Designing a minibinder for a Bacillaceae ImmA/IrrE family metallo-endopeptidase

Target sequence: MRSIETSQLLKVALDEGIVIEYWDFPPPLEAVYLFEPGLPPNIGLSKRILETPAYFRCVLAEELGHHFTTVGPCISRQTMSYHERLNVSKVEYKAMKWAAEFLIPFKDIKRAVLWECYWTQYHLAEYFDVTLEMIKFRLGLPDVIELVKYTKAAKYG

Starting binder sequence: MSSAEALINRLAKRGDDERAQAVKKEIRAAMQEAFNAIGAVLALAQEGEENGEGISAEEAEELIEEVAETLRRNIRSIVERYEEELEREQ

Backbone model:
Amino acid sequence: MRSIETSQLLKVALDEGIVIEYWDFPPPLEAVYLFEPGLPPNIGLSKRILETPAYFRCVLAEELGHHFTTVGPCISRQTMSYHERLNVSKVEYKAMKWAAEFLIPFKDIKRAVLWECYWTQYHLAEYFDVTLEMIKFRLGLPDVIELVKYTKAAKYG
Amino acid sequence: MSSAEALINRLAKRGDDERAQAVKKEIRAAMQEAFNAIGAVLALAQEGEENGEGISAEEAEELIEEVAETLRRNIRSIVERYEEELEREQ
Repeated sequence: MRSIETSQLLKVALDEGIVIEYWDFPPPLEAVYLFEPGLPPNIGLSKRILETPAYFRCVLAEELGHHFTTVGPCISRQTMSYHERLNVSKVEYKAMKWAAEFLIPFKDIKRAVLWECYWTQYHLAEYFDVTLEMIKFRLGLPDVIELVKYTKAAKYG
Repeated sequence: MSSAEALINRLAKRGDDERAQAVKKEIRAAMQEAFNAIGAVLALAQEGEENGEGISAEEAEELIEEVAETLRRNIRSIVERYEEELEREQ
């Protein structure tokens, strides 16, 4: 299997003692990670995203990212617009980085890049079964940027 | 274990499933209210960004923090109320 399955994400949540619940969230709210004293860690997910499996996995992975990268009580939340997240906080960046690296491990994207140097972002999104926005974010992380620089240097050097 | 989980487990161990479910229901209602408030705040922040008739991103962050504090207080109040009820029964 070349993509991370939804069941693997759900297993991570279970192992961490995270309660996952589905809600009829008012738009634009789509997901929440909640850690407050008096409750177990909680991920709330909009029922609306269940119909879009790749998007659902990206959203769930980011909420897990908040769990693993946030210290202390917090409420984090997600809305539909990835395009307007170019100016993300350090907290959101860490969660997004965790999610991207979990869904698109470096060794798998390295293998894809090295074997198919003609891969578009669209082909990568299909290959990893994630959103295009997730691919764009993953490709912008330092390890992939260095991989691309190394590959270009080897070609010309 | 959280205080709410501890209370629910204690009630269930005593065979008081009815109160355990009542505690769960109250907590879920408090969470629903918090999520509704967060959604409303985010909708206003989106309007402010698009047409200037809502709230700023900074105002939204402050309001969401207030929602978190309110939820924390509500959960504490729920747990304390049921714990006091149990104490009176001893």

All structures here are computed, and every binding outcome is a prediction drawn from them rather than a measurement.

1. Q: If the binder received N9R, M31K and L63E, would predicted binding suffer? A: No, it would improve, and this variant becomes the running best. On helix 2, M31 lies against target W23, L39 and N42. K31 gives up N42 but adds a salt bridge to target E21. Positions 9 and 63 make no lasting contact before or after, so the new charge pair is the likeliest cause.

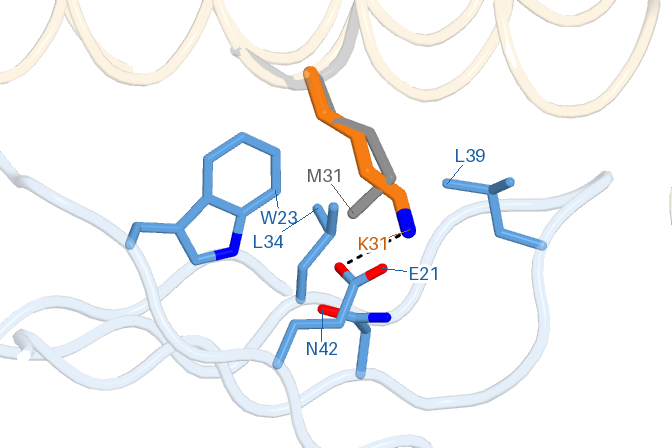
M31K near target E21, W23, L39 and N42, with the old side chain gray, the new one orange and target residues blue. These views use one predicted model apiece and draw its polar contacts as dashes; the text counts only contacts that most of the models share.

2. Q: True or false: relative to the running best, I27L, F35L and I75T would favor predicted binding. A: False; they would strongly disfavor it. The variant cannot be placed reliably, so its contacts are unknown. Beforehand, binder F35 nestles against target W23, F25 and V32, while binder I75 touches target L39 and I27 grazes it. Shrinking F35 and I75 may leave this hydrophobic surface poorly covered.

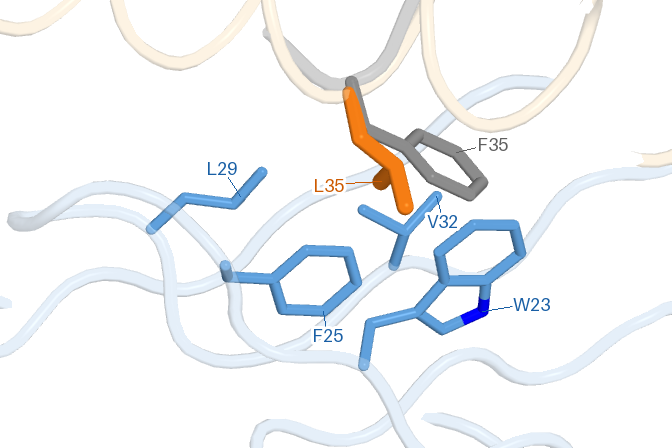
F35L, with the variant laid onto the earlier design's pose, near target W23, F25, L29 and V32.

3. Q: Might the E5A, R28I variant be expected to bind more poorly? A: Yes, poorer binding is expected. Binder I28 still touches target W23 but cannot replace arginine's salt bridge to target E21. On helix 1, A5 loses the contact with target P40. Either loss could contribute.

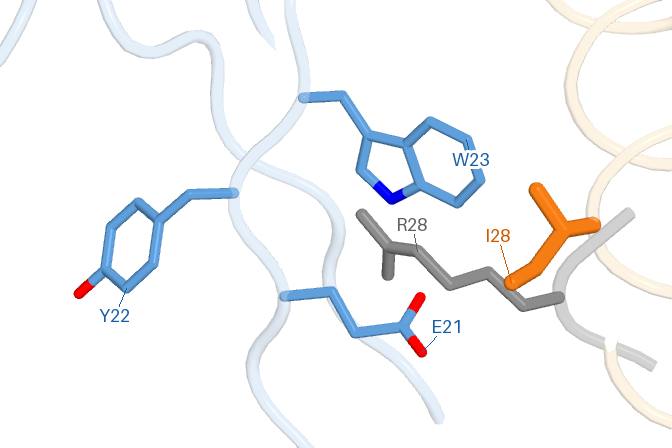
R28I near target E21, Y22 and W23.

4. Q: If G39A and L71F were made, would modelled binding suffer? A: No, it would improve, and both edits carry forward. Binder G39 only skims the target's P26 to L29 loop, whereas alanine's methyl group rests against P26 and L29. On helix 3, F71 keeps leucine's contact with target L34 and also reaches target E36 and L39. Both plausibly fill spare room, and alanine also suits a helix better than glycine.

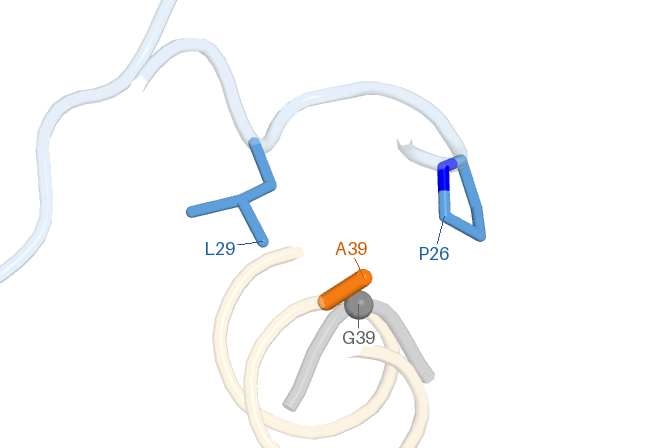
G39A near target P26 and L29.

5. Q: True or false: F35S, A43I and A68R would favor predicted binding over the running best. A: False; they would disfavor it greatly. Small, polar S35 keeps target F25 but loses target W23, V32 and L34. Binder I43 settles against target P28, and R68 adds target C74 to its contact with target I75. These additions apparently cannot offset the missing aromatic ring, though the bulkier residues may carry costs of their own.

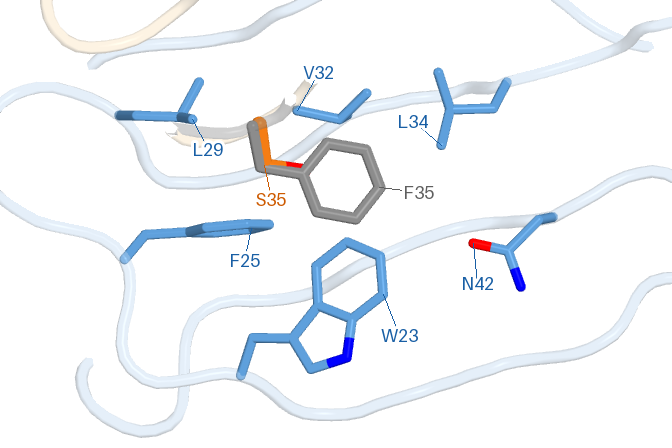
F35S near target W23, F25, V32 and L34.

6. Q: Might the A39D, E61K, I64L variant be expected to bind more poorly? A: Yes, far poorer binding is expected, and no dependable bound arrangement emerges. In the running best, binder E61 forms a salt bridge with target R77, and I64 leans on that same arginine. Lysine would bring a like charge there, while D39 would put a charge beside nonpolar target P26 and L29. Both are plausible liabilities.

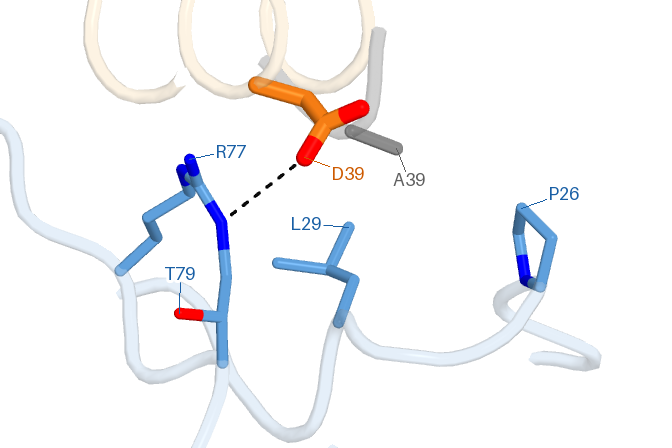
A39D with target P26, L29, R77 and T79.

7. Q: If K31M, E61A and F71L were made, would predicted binding suffer? A: Yes, it would. Binder M31 touches target W23 and L39 but forfeits the salt bridge to E21, and A61 forfeits the one to target R77. L71 keeps only target L34. The lost charge pairs are reasonable suspects, though the smaller side chain at 71 may contribute.

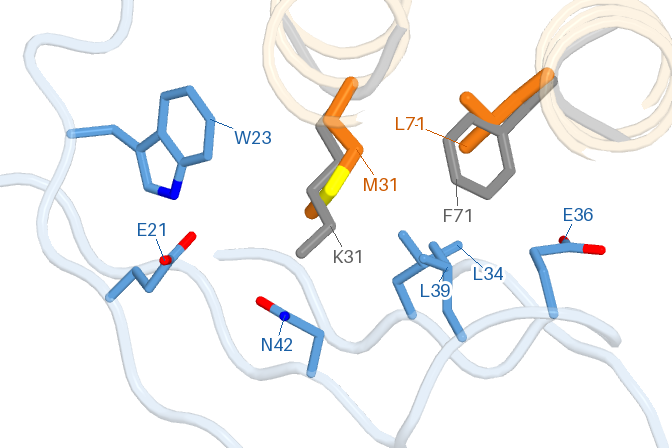
K31M and F71L near target E21, W23, L34, E36 and L39.

8. Q: True or false: relative to the running best, E5L, F35Y and F71L would favor predicted binding. A: False; it would be about the same, and the running best stays. Binder Y35 retains target W23, F25 and V32, losing L34. L5 keeps the backbone hydrogen bond to target G38 but leaves P40, and L71 again loses target E36 and L39. This suggests that tyrosine can serve at 35 and that F71 is not essential.

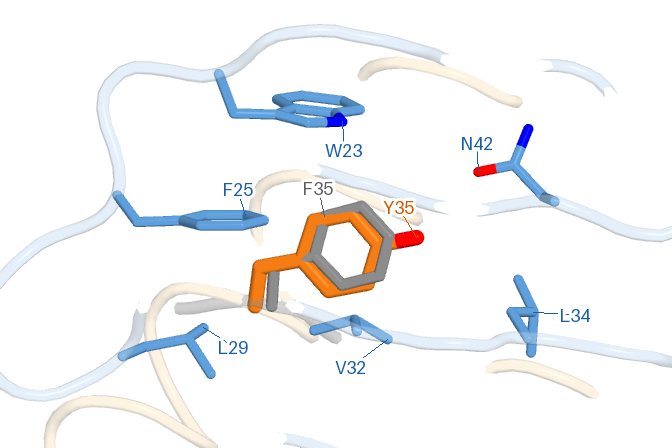
F35Y near target W23, F25, V32 and L34.

9. Q: Might the A39G, L42K, I75S variant be expected to bind more poorly? A: Yes, much poorer binding is expected. Binder G39 loosens its hold on target P26 and L29, and S75 leaves target L39. K42 gains a hydrogen bond to the backbone of target Q78, but loses leucine's contact with target R77. Binder E61's salt bridge to R77 also disappears, perhaps because the added positive charge disturbs that arginine.

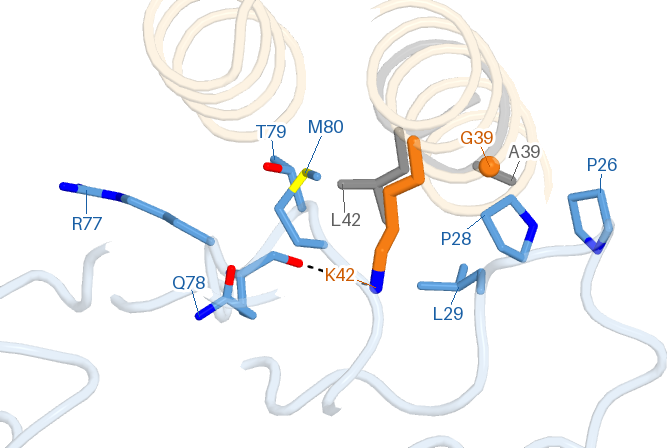
L42K and A39G near target P26, P28, L29, R77, Q78 and T79.

10. Q: If S3V, R28K and E49D were made, would modelled binding suffer? A: Yes, it would. Binder K28 keeps its charge and its contact with target W23, yet loses the salt bridge to E21, perhaps for lack of arginine's reach. V3 loses serine's hydrogen bond to the backbone of target G38. D49 no longer sits near the like-charged target E84, but any benefit is outweighed.

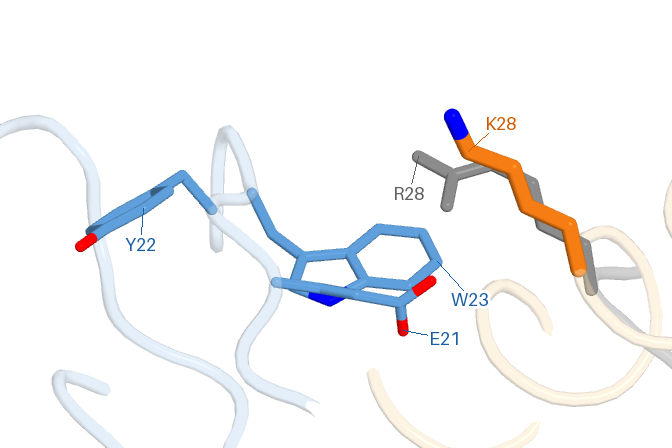
R28K near target E21, Y22 and W23.

11. Q: True or false: E5W and A39Y would favor predicted binding over the running best. A: False; they would disfavor it sharply. Binder W5 preserves the contacts with target G38 and P40. Y39 keeps target P26 but loses L29, and nearby binder L42 comes away from target P28. Tyrosine is probably too large for the space beside this loop.

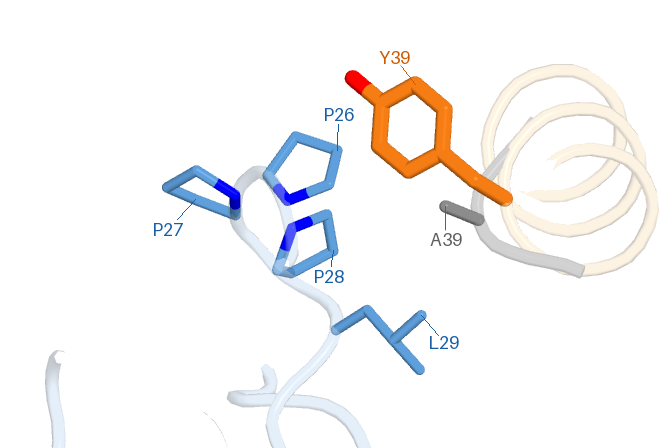
A39Y near target P26, P27, P28 and L29.

12. Q: Might the E5I, A39G, F71L variant be expected to bind more poorly? A: Yes, poorer binding is expected. Binder I5 adds contact with target G38 and L39, but G39 again only skims the proline-rich loop and L71 retains just target L34. Since variant 8 tolerates F71L, the missing methyl group at 39 is the stronger suspect.

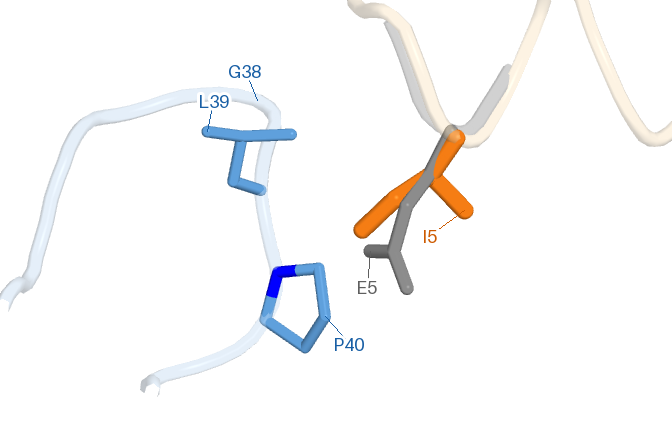
E5I near target G38, L39 and P40.

13. Q: If K31T, Q46L and A68M were made, would predicted binding suffer? A: Yes, severely. Short, uncharged T31 touches target N42, abandoning both the E21 salt bridge and W23. Binder L46 gains a firmer contact with target P28 and M68 reaches target L34, while binder I38 slips off target L29 and R77. Losing the lysine probably hurts, and methionine at 68 may crowd its neighbors.

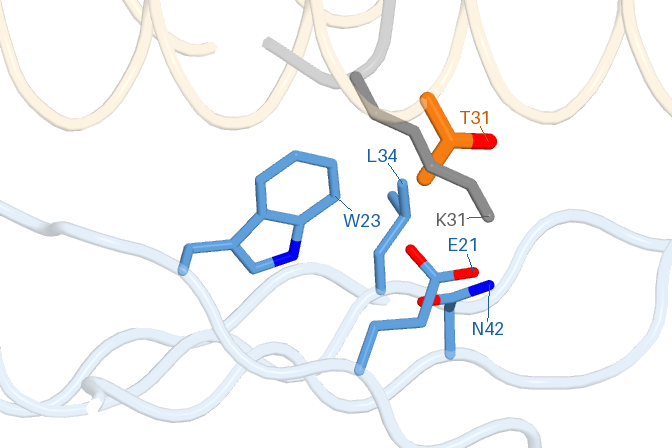
K31T near target E21, W23, L34 and N42.

14. Q: True or false: relative to the running best, S3T, E5Q and A34L would favor predicted binding. A: True, and all three carry forward. Binder A34 has no lasting contact, whereas leucine reaches target L34 and I75, a good hydrophobic match, although binder I38 and A68 lose touch with that isoleucine. T3 trades its hydrogen bond to target G38 for simple contact. Q5 keeps glutamate's contacts and also lies against target G38 and L39.

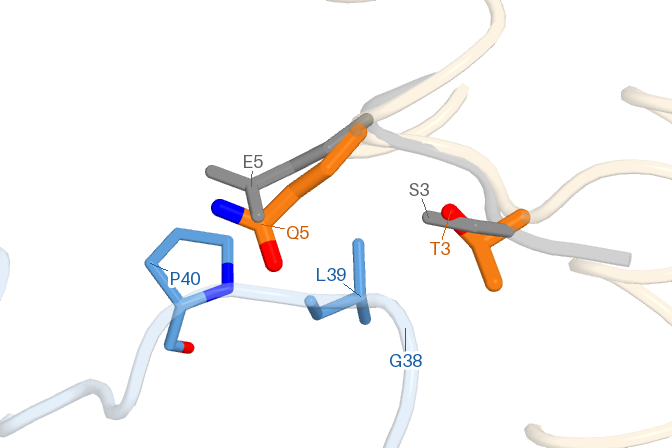
E5Q and S3T near target G38, L39 and P40.

15. Q: Might the Q5E, A12L variant be expected to bind more poorly? A: No; binding should be similar, and the running best stays. Binder E5 makes the same contacts as glutamine, and position 12 stays clear of the target. Glutamine therefore seems unlikely to explain the previous gain, which points toward A34L without excluding S3T.

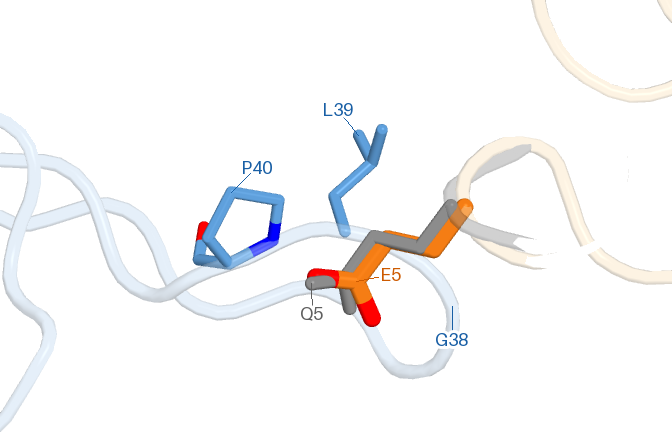
Q5E near target G38, L39 and P40.

16. Q: If I27V, K31R and L34Y were made, would modelled binding suffer? A: Yes, greatly. Binder V27 still touches target L39, and Y34 still touches target L34 and I75. R31 keeps the E21 salt bridge but shifts from target W23 to L34 and N42, while binder Q5 loses some contact with target G38 and L39. Crowding is possible, but the contacts do not readily explain so large a drop.

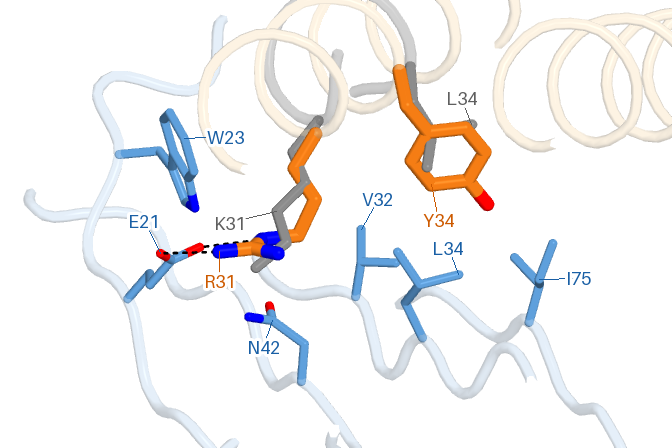
K31R and L34Y near target E21, W23, L34, N42 and I75.

The best design overall is variant 14, which combines S3T, E5Q, N9R, M31K, A34L, G39A, L63E and L71F. It is predicted to bind far better than the start, with a confidently modelled interface.

Final binder sequence: MSTAQALIRRLAKRGDDERAQAVKKEIRAAKQELFNAIAAVLALAQEGEENGEGISAEEAEEEIEEVAETFRRNIRSIVERYEEELEREQ

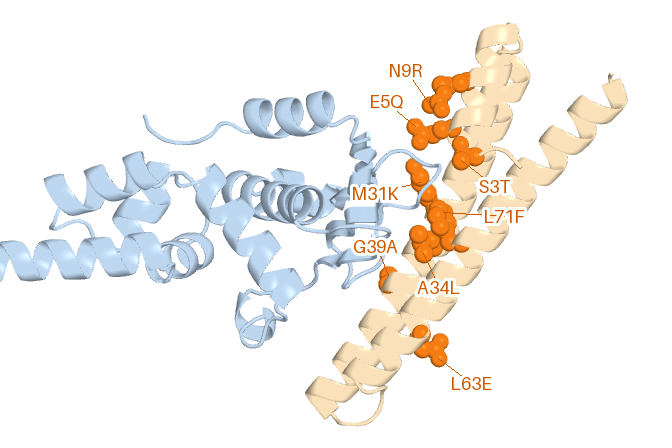
The final complex, with the target pale blue, the binder pale orange and side chains that differ from the start as orange spheres.

For this target, the predictions favor a hydrophobic center with charge pairs on either side, though the grouped edits make each position's share an inference. On helix 2, they favor an aromatic residue at 35 against target W23, F25 and V32, leucine at 34 against target L34 and I75, alanine at 39 beside target P26 and L29, and leucine at 42 against target P28 and R77. On helix 3, phenylalanine or leucine at 71 and isoleucine at 75 cover target L34 and L39. Binder R28 and K31 pair with target E21, and binder E61 with target R77. Binder R72 pairs with target E36 but is never varied. Position 5 meets target G38 through its backbone and accepts glutamate or glutamine.

The predictions argue against removing those salt bridges, shrinking 35 or 75, adding positive charge near target R77, or putting glycine, aspartate or tyrosine at 39. Larger residues at 68 appear only in much poorer variants, as does tyrosine at 34. Even swaps that preserve charge, such as R28K and K31R, deserve caution.